Shaping a nanobody against a Veillonella methyltransferase domain

A protein surface that mixes greasy and charged side chains sets a binder two tasks: cover the nonpolar patches, and offer a partner to any polar group that loses its water along the way. The site on our target, a methyltransferase domain-containing protein from Veillonella, poses this problem. Its helices and loops carry leucine, methionine and phenylalanine alongside histidine, lysine and aspartate.

Target sequence: HQGHLEKAKPVMEGHITFMDKASMLVAHVVDPQPGERILDCCAAPGGKSMHMASLMNNTGAIMSCDIYDHKFELMNQNAERLGVSIVSTKLQDGRYLPDNWKEQFDRVLVDAPCSGLGILQKKLDMRWRKTQSLLTDLPPLQLEILEKAAEMVKVDGYLVYSTCTINSGENEDVLEKFLVSHKNFIIDPVSFDGLPQAVEGMITTYPPRDQMDGFFMARVKRIS

Starting nanobody, 123 residues: QVQLQESGGGLVQAGSSLRLACAATGSFSRIILSGWYRQAPGKQRGMVAIILSNGISLYADSVKGRFTISRDNAKNTVYLQMNSLKPEDTATYYCHALPLLSPDDPDGLPLYWGQGTQVTVSS

This is the structural model for those sequences.
Amino acid sequence: HQGHLEKAKPVMEGHITFMDKASMLVAHVVDPQPGERILDCCAAPGGKSMHMASLMNNTGAIMSCDIYDHKFELMNQNAERLGVSIVSTKLQDGRYLPDNWKEQFDRVLVDAPCSGLGILQKKLDMRWRKTQSLLTDLPPLQLEILEKAAEMVKVDGYLVYSTCTINSGENEDVLEKFLVSHKNFIIDPVSFDGLPQAVEGMITTYPPRDQMDGFFMARVKRIS
Amino acid sequence: QVQLQESGGGLVQAGSSLRLACAATGSFSRIILSGWYRQAPGKQRGMVAIILSNGISLYADSVKGRFTISRDNAKNTVYLQMNSLKPEDTATYYCHALPLLSPDDPDGLPLYWGQGTQVTVSS
Repeated sequence: HQGHLEKAKPVMEGHITFMDKASMLVAHVVDPQPGERILDCCAAPGGKSMHMASLMNNTGAIMSCDIYDHKFELMNQNAERLGVSIVSTKLQDGRYLPDNWKEQFDRVLVDAPCSGLGILQKKLDMRWRKTQSLLTDLPPLQLEILEKAAEMVKVDGYLVYSTCTINSGENEDVLEKFLVSHKNFIIDPVSFDGLPQAVEGMITTYPPRDQMDGFFMARVKRIS
Repeated sequence: QVQLQESGGGLVQAGSSLRLACAATGSFSRIILSGWYRQAPGKQRGMVAIILSNGISLYADSVKGRFTISRDNAKNTVYLQMNSLKPEDTATYYCHALPLLSPDDPDGLPLYWGQGTQVTVSS
């Protein structure tokens, strides 16, 4: 998919370049520590879970959830190949996480389902009209997932929200709505040198400016 | 497939400077992300700094203003310039890298680690 787009001659001549993937920064924004217990709410196909496990020196636990169980086989194969033993997979809709997980995780990642507008330059087959209905429908879903995930974070723990879109309706607006209704969470800024932030603690990458995919990341801390 | 070799550690007095280097060799297209983690005795390994191929970087709060991460893409080497060293900086420093193994593999999933180099800062 993305590799084929990068090799298309007309696209490469002035519109698509070999850009770094901003999604690789997400694990560093989560900043998981060895021995911690991590929830990855929308994990499949699992690259971020594997990245976090490596940063944790394969010590601790990661619960990797998604609604698509056929992708867990690939995740398990990759974990075996990489020597990762701390990732467990579970079929769960991020809107309906088990009550006995409440306040059990040091850090929770919501890498939310999104419109994909941040990677449009790499996916020539993406239909413009199809994405318009997603722009209306996704923010309520993203907020619902984020709100349920927030219940799973320990006091003094962290929650990271990320998307692969530049749409502020899925990004800043969702996070702001969450913070208005969840005063027990505050923004915990992560600041990259060379990557400006219009709002402190809300990281957006833009392909023309940053030579990276369009992506959004924010970390919040549970204070009560 | 990727080997990371750290160098430049040692024993220095507080207030001194050191420059760590980490050279990457092996089979890869390019290094997308490089960085340094450190582990002090009795502590867990923690992030010091990371840098992308385009120069975007992230620092731990405890080292901001004193440490500078940089990279030489032609040599596939990442550097950590450590100024105004404190005894609290004493640790084993580990290089890490996220390579793009081929142009057709955009995820670059394997994160590689070096063996570590010791930095000891005496008061």

All structures and binding outcomes here come from computer prediction rather than experiment. Residues are numbered sequentially along each chain, without an antibody numbering scheme. The nanobody meets the target through its framework and its three variable loops, CDR1, CDR2 and CDR3. Each step applies script-chosen changes to the working design, the best nanobody so far, and is judged against it.

1. What does L52R do in CDR2? Result: it is predicted to weaken binding greatly. The original leucine rests against target L25 and M212, whereas the arginine variant cannot be placed reliably on the target. A likely reason is the cost of bringing a positive charge among these nonpolar side chains. The starting nanobody remains the working design.

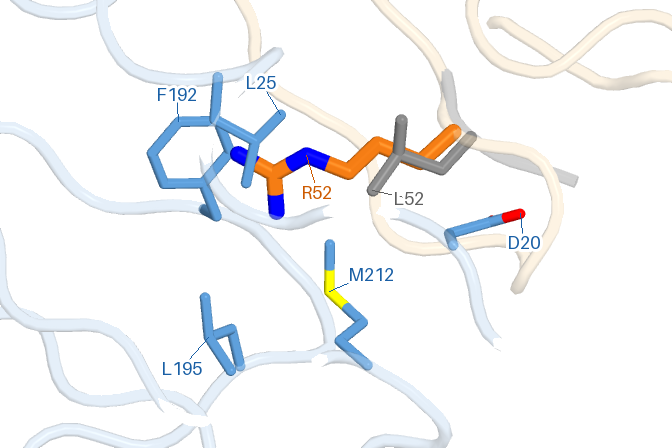
L52R overlaid on the earlier design's pose, with the old side chain in gray, the new one in orange and target residues, including L25, F192 and M212, in blue. The close-ups each come from a single predicted structure, whose polar contacts are dashed; the text follows the consensus of the predictions, so the two can differ.

2. How does L109Y fare in CDR3? Result: it outperforms the working design in silico. The leucine only grazes target R81, while tyrosine settles against target G47 in a helix. Glycine has no side chain, so it may leave room for a flat ring to lie close to the backbone. Although binder P110 loses its contact with target L82 in this comparison, L109Y is carried forward.

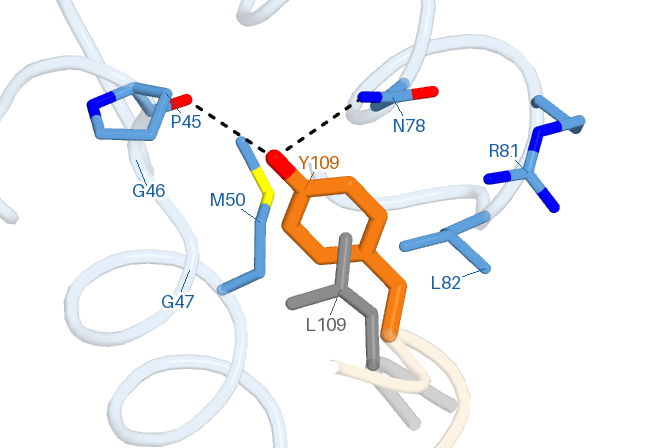
L109Y with target G47, M50, R81 and L82.

3. What happens with L52W in CDR2? Result: the change is expected to reduce affinity sharply. Tryptophan keeps the contact with target L25 but trades M212 for H28 and F192. The nanobody shifts, separating its I56, L58 and W113 from target G194, V190 and L55, respectively. With these neighbors, the larger ring seems to fit only at the expense of packing elsewhere. The working design keeps its leucine.

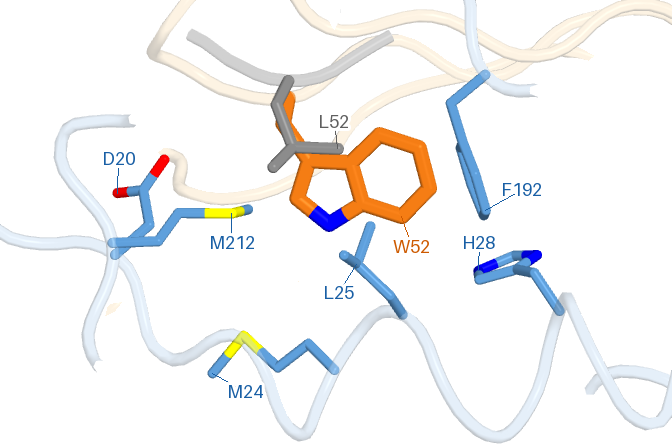
L52W among target L25, H28, F192 and M212.

4. What is the effect of S57D, further along CDR2? Result: binding is predicted to be much weaker, and the change is dropped. Binder S57 forms a backbone-to-backbone hydrogen bond with target D193, and the variant has no dependable binding geometry. Aspartate could in principle make the same bond, so the trouble may be repulsion between the acidic side chains.

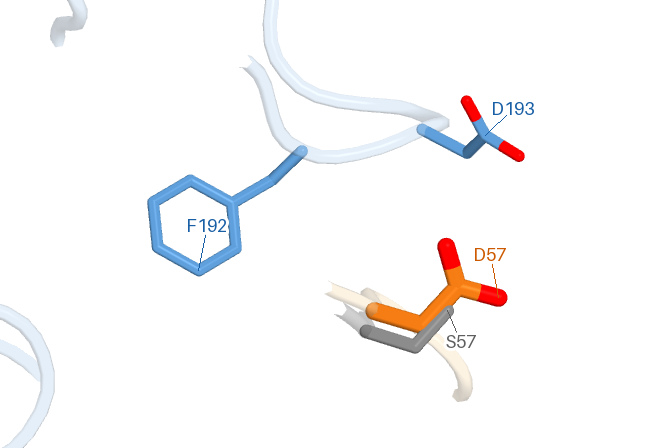
S57D beside target F192 and D193.

5. How do I32K/L33D/S57A behave together across CDR1 and CDR2? Result: the combination underperforms by a wide margin in silico. In the working design, binder I32 touches target D20, binder L33 lies against target H28, and binder S57 bonds to the target backbone at D193. No convincing complex emerges for the variant, and the loss cannot be assigned to any single change. None is kept.

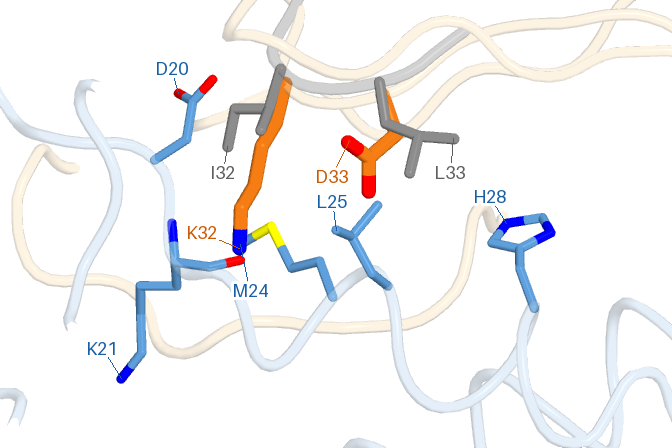
I32K and L33D superimposed on the earlier design's pose, with target D20, K21, M24 and H28.

6. What follows from N54D in CDR2? Result: a large drop in affinity is expected. Binder N54 hydrogen-bonds to the backbone of target D210, and with aspartate the nanobody's placement becomes uncertain. Aspartate lacks asparagine's hydrogen-bond donor and, with the loop seated as it is here, may bring negative charge too near that acidic target residue. The working design stays as it is.

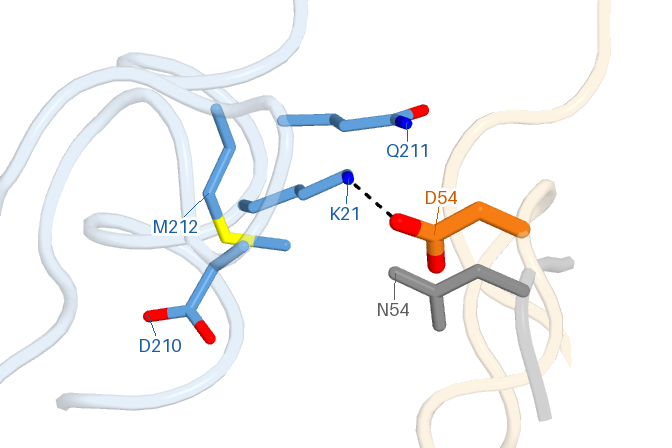
N54D with target K21, D210, Q211 and M212.

7. What does L33Y/L98H/D107S do across CDR1 and CDR3? Result: it is predicted to weaken binding substantially and is set aside. Where binder L33 touches only target H28, tyrosine reaches M24, H28 and H51 and hydrogen-bonds to the histidines. Binder position 98 stays against target M24, and position 107 has no stable contact before or after. Meanwhile the nanobody moves, pulling its I56 off target F192 and G194 and its L58 off target V190. These losses may outweigh the local gains, though no single change can be blamed.

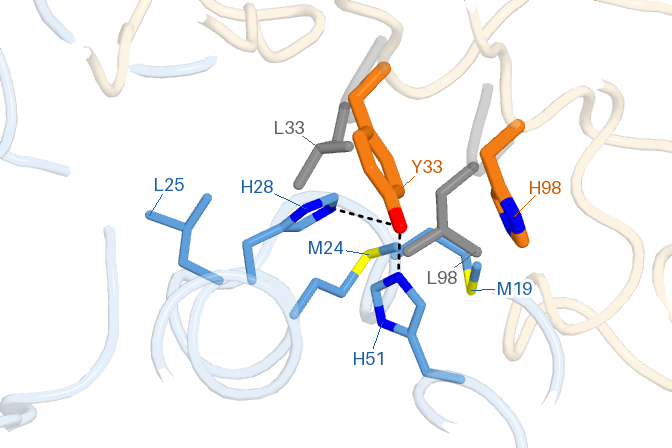
L33Y and L98H near target M24, H28 and H51.

8. How does L58W fare in CDR2? Result: it heavily underperforms the working design in silico. The leucine nestles against target V190 and F192 in a loop, while the tryptophan variant finds no well-defined position on the target. Both side chains are hydrophobic, which suggests a problem of size or shape. Binder L58 stays.

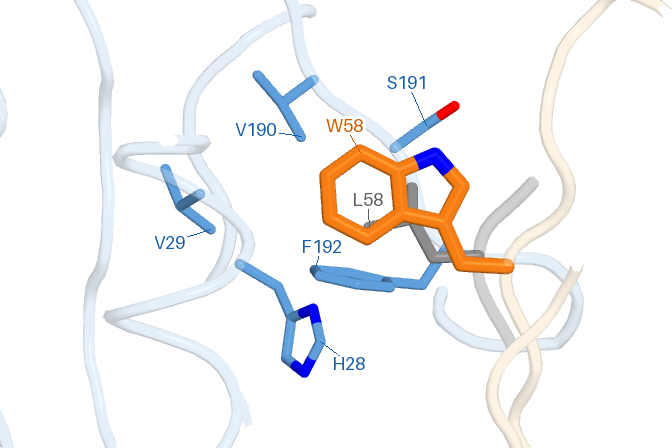
L58W with target V190, S191 and F192.

9. What happens when CDR1 and CDR2 receive L33E/L52W/N54D? Result: the combination is expected to enhance affinity, and all three changes join the working design. Binder E33 preserves leucine's contact with target H28 and adds a hydrogen bond to it. Binder W52 lies against target K21, M24 and M212, where leucine touched L25 and M212. Binder D54 gives up the bond to the backbone of target D210 for a salt bridge with target K21.

The nanobody also shifts. Its R30 and S53 let go of target D20, and its Q44 leaves target P34. In exchange, binder Q44 and R45 engage target Q33, and binder M47 meets target F192. L52W and N54D each underperform badly alone, so their value depends on context. Perhaps the new seating lets the target lysine rest its hydrocarbon stem on tryptophan while its charged tip meets aspartate. L33E has not been tried alone, and the credit belongs to the group.

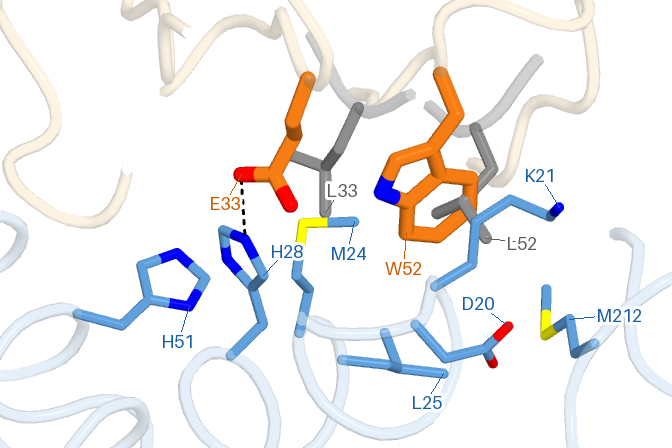
L33E and L52W with target K21, M24, H28, H51 and M212.

10. What is the effect of I50L in CDR2? Result: predicted binding is about the same. Both isomers lean on target H28, suggesting that this contact tolerates different branching in a nonpolar side chain of equal size. Elsewhere, binder Y109 loses touch with target M19. The working design retains I50.

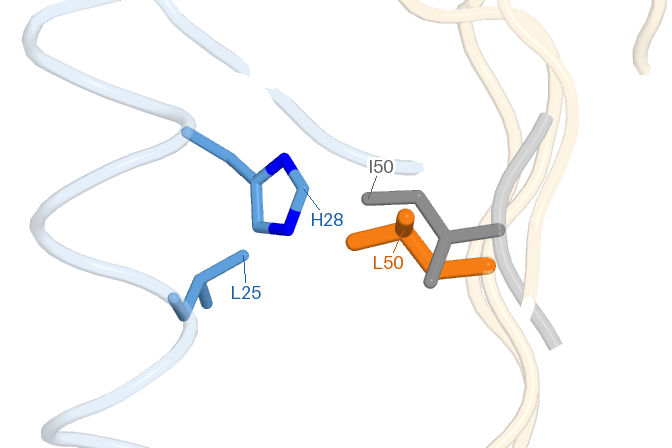
I50L beside target L25 and H28.

11. What about I50Q at the same position? Result: it is expected to reduce affinity greatly and is not kept. Isoleucine sits against target H28, but the glutamine variant yields no trustworthy arrangement of the two proteins. Since leucine is tolerated, the likely requirement is a nonpolar surface against the histidine ring, which a polar amide supplies poorly.

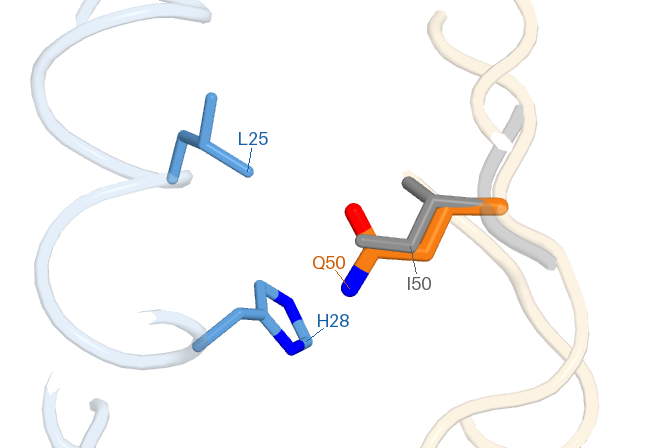
I50Q overlaid on the earlier design's pose, with target L25 and H28.

12. How does D54E play out in CDR2? Result: the variant underperforms markedly in silico, so binder D54 stays. Aspartate both nestles against target K21 and forms a salt bridge with it, while glutamate keeps only the salt bridge. Its extra methylene group may spoil the close fit, but the contacts do not fully explain so large a loss.

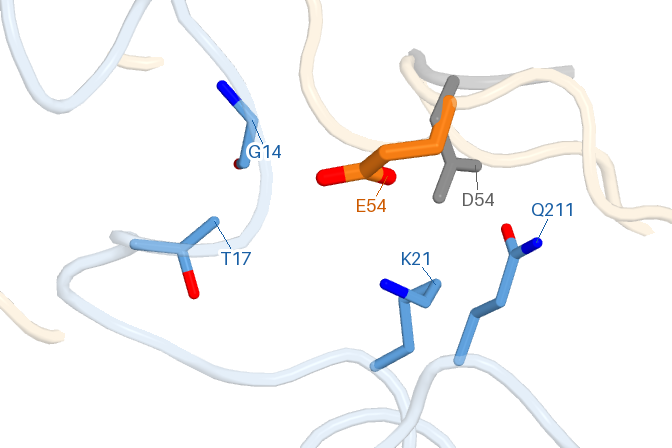
D54E with target T17, K21 and Q211.

13. What does P110H do in CDR3? Result: it is predicted to strengthen binding and enters the working design. Proline touches target L82 at this stage, and histidine reaches both L82 and S54. Next door, binder Y109 gains contact with target F18 and a hydrogen bond to the backbone of target M19, although binder L98 leaves target M24. The benefit could come from histidine's reach, from freeing the backbone of proline's ring, or both.

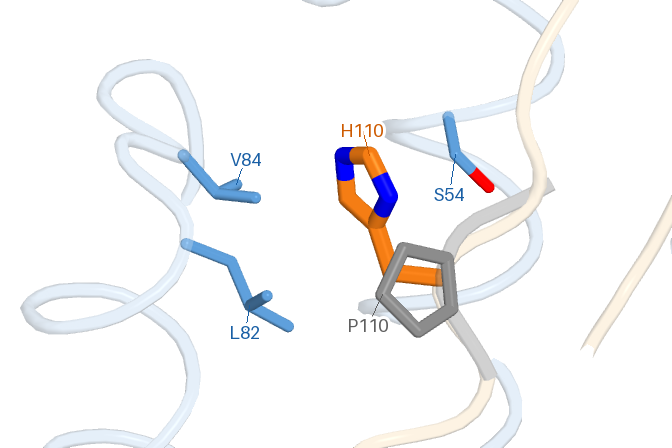
P110H with target S54, L82 and V84.

14. How does L100V fare in CDR3? Result: expected affinity is essentially unchanged. Leucine touches target F18, while the shorter valine makes no lasting contact with the target. Binder L98 regains target M24, which may offset the loss. The working design keeps L100.

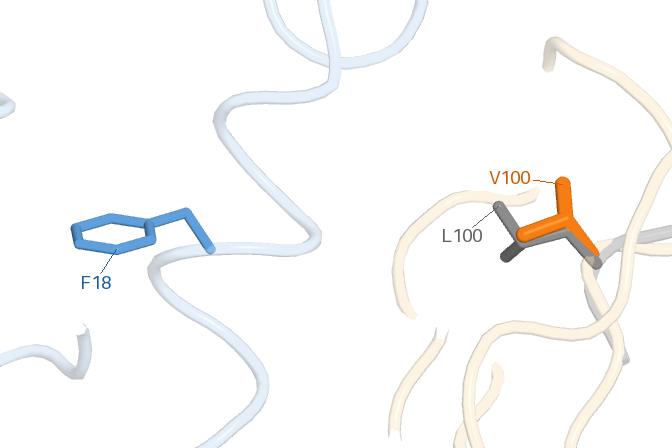
L100V with target F18.

The best design overall is the one from step 13, carrying L33E/L52W/N54D/L109Y/P110H. It far outperforms the starting nanobody in silico, and its interface is predicted with confidence.

Final sequence: QVQLQESGGGLVQAGSSLRLACAATGSFSRIIESGWYRQAPGKQRGMVAIIWSDGISLYADSVKGRFTISRDNAKNTVYLQMNSLKPEDTATYYCHALPLLSPDDPDGYHLYWGQGTQVTVSS

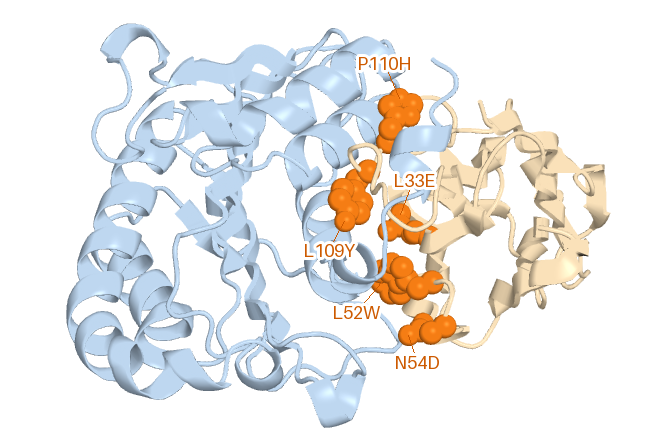
The whole final complex, with the target in pale blue, the nanobody in pale orange and the side chains that differ from the start as orange spheres.

So what does this target want from a binder? Around target K21, M24 and H28, the predictions favor a matched set of binder residues: glutamate at 33 to hydrogen-bond with target H28 and H51, tryptophan at 52 to cover target K21, M24 and M212, and a short acid, aspartate, at 54 to pair with target K21. They also favor medium-sized nonpolar side chains nearby: isoleucine or leucine at binder position 50 against target H28, and leucine at 58 against target L25, F192, G194 and L195.

In CDR3, the preference is for aromatic rings that can also make polar contacts: tyrosine at 109 against target F18, M19 and G47, and histidine at 110 against target S54 and L82. Binder position 100 accepts leucine or valine. Binder Y37, R45, L111 and W113 surround target L55 in the modelled interface, though no step tests them.

The predictions disfavor arginine at binder position 52, glutamine at 50, glutamate at 54, aspartate at 57 and tryptophan at 58. They also disfavor making L52W or N54D alone: on this surface, those changes are favored as a set with L33E.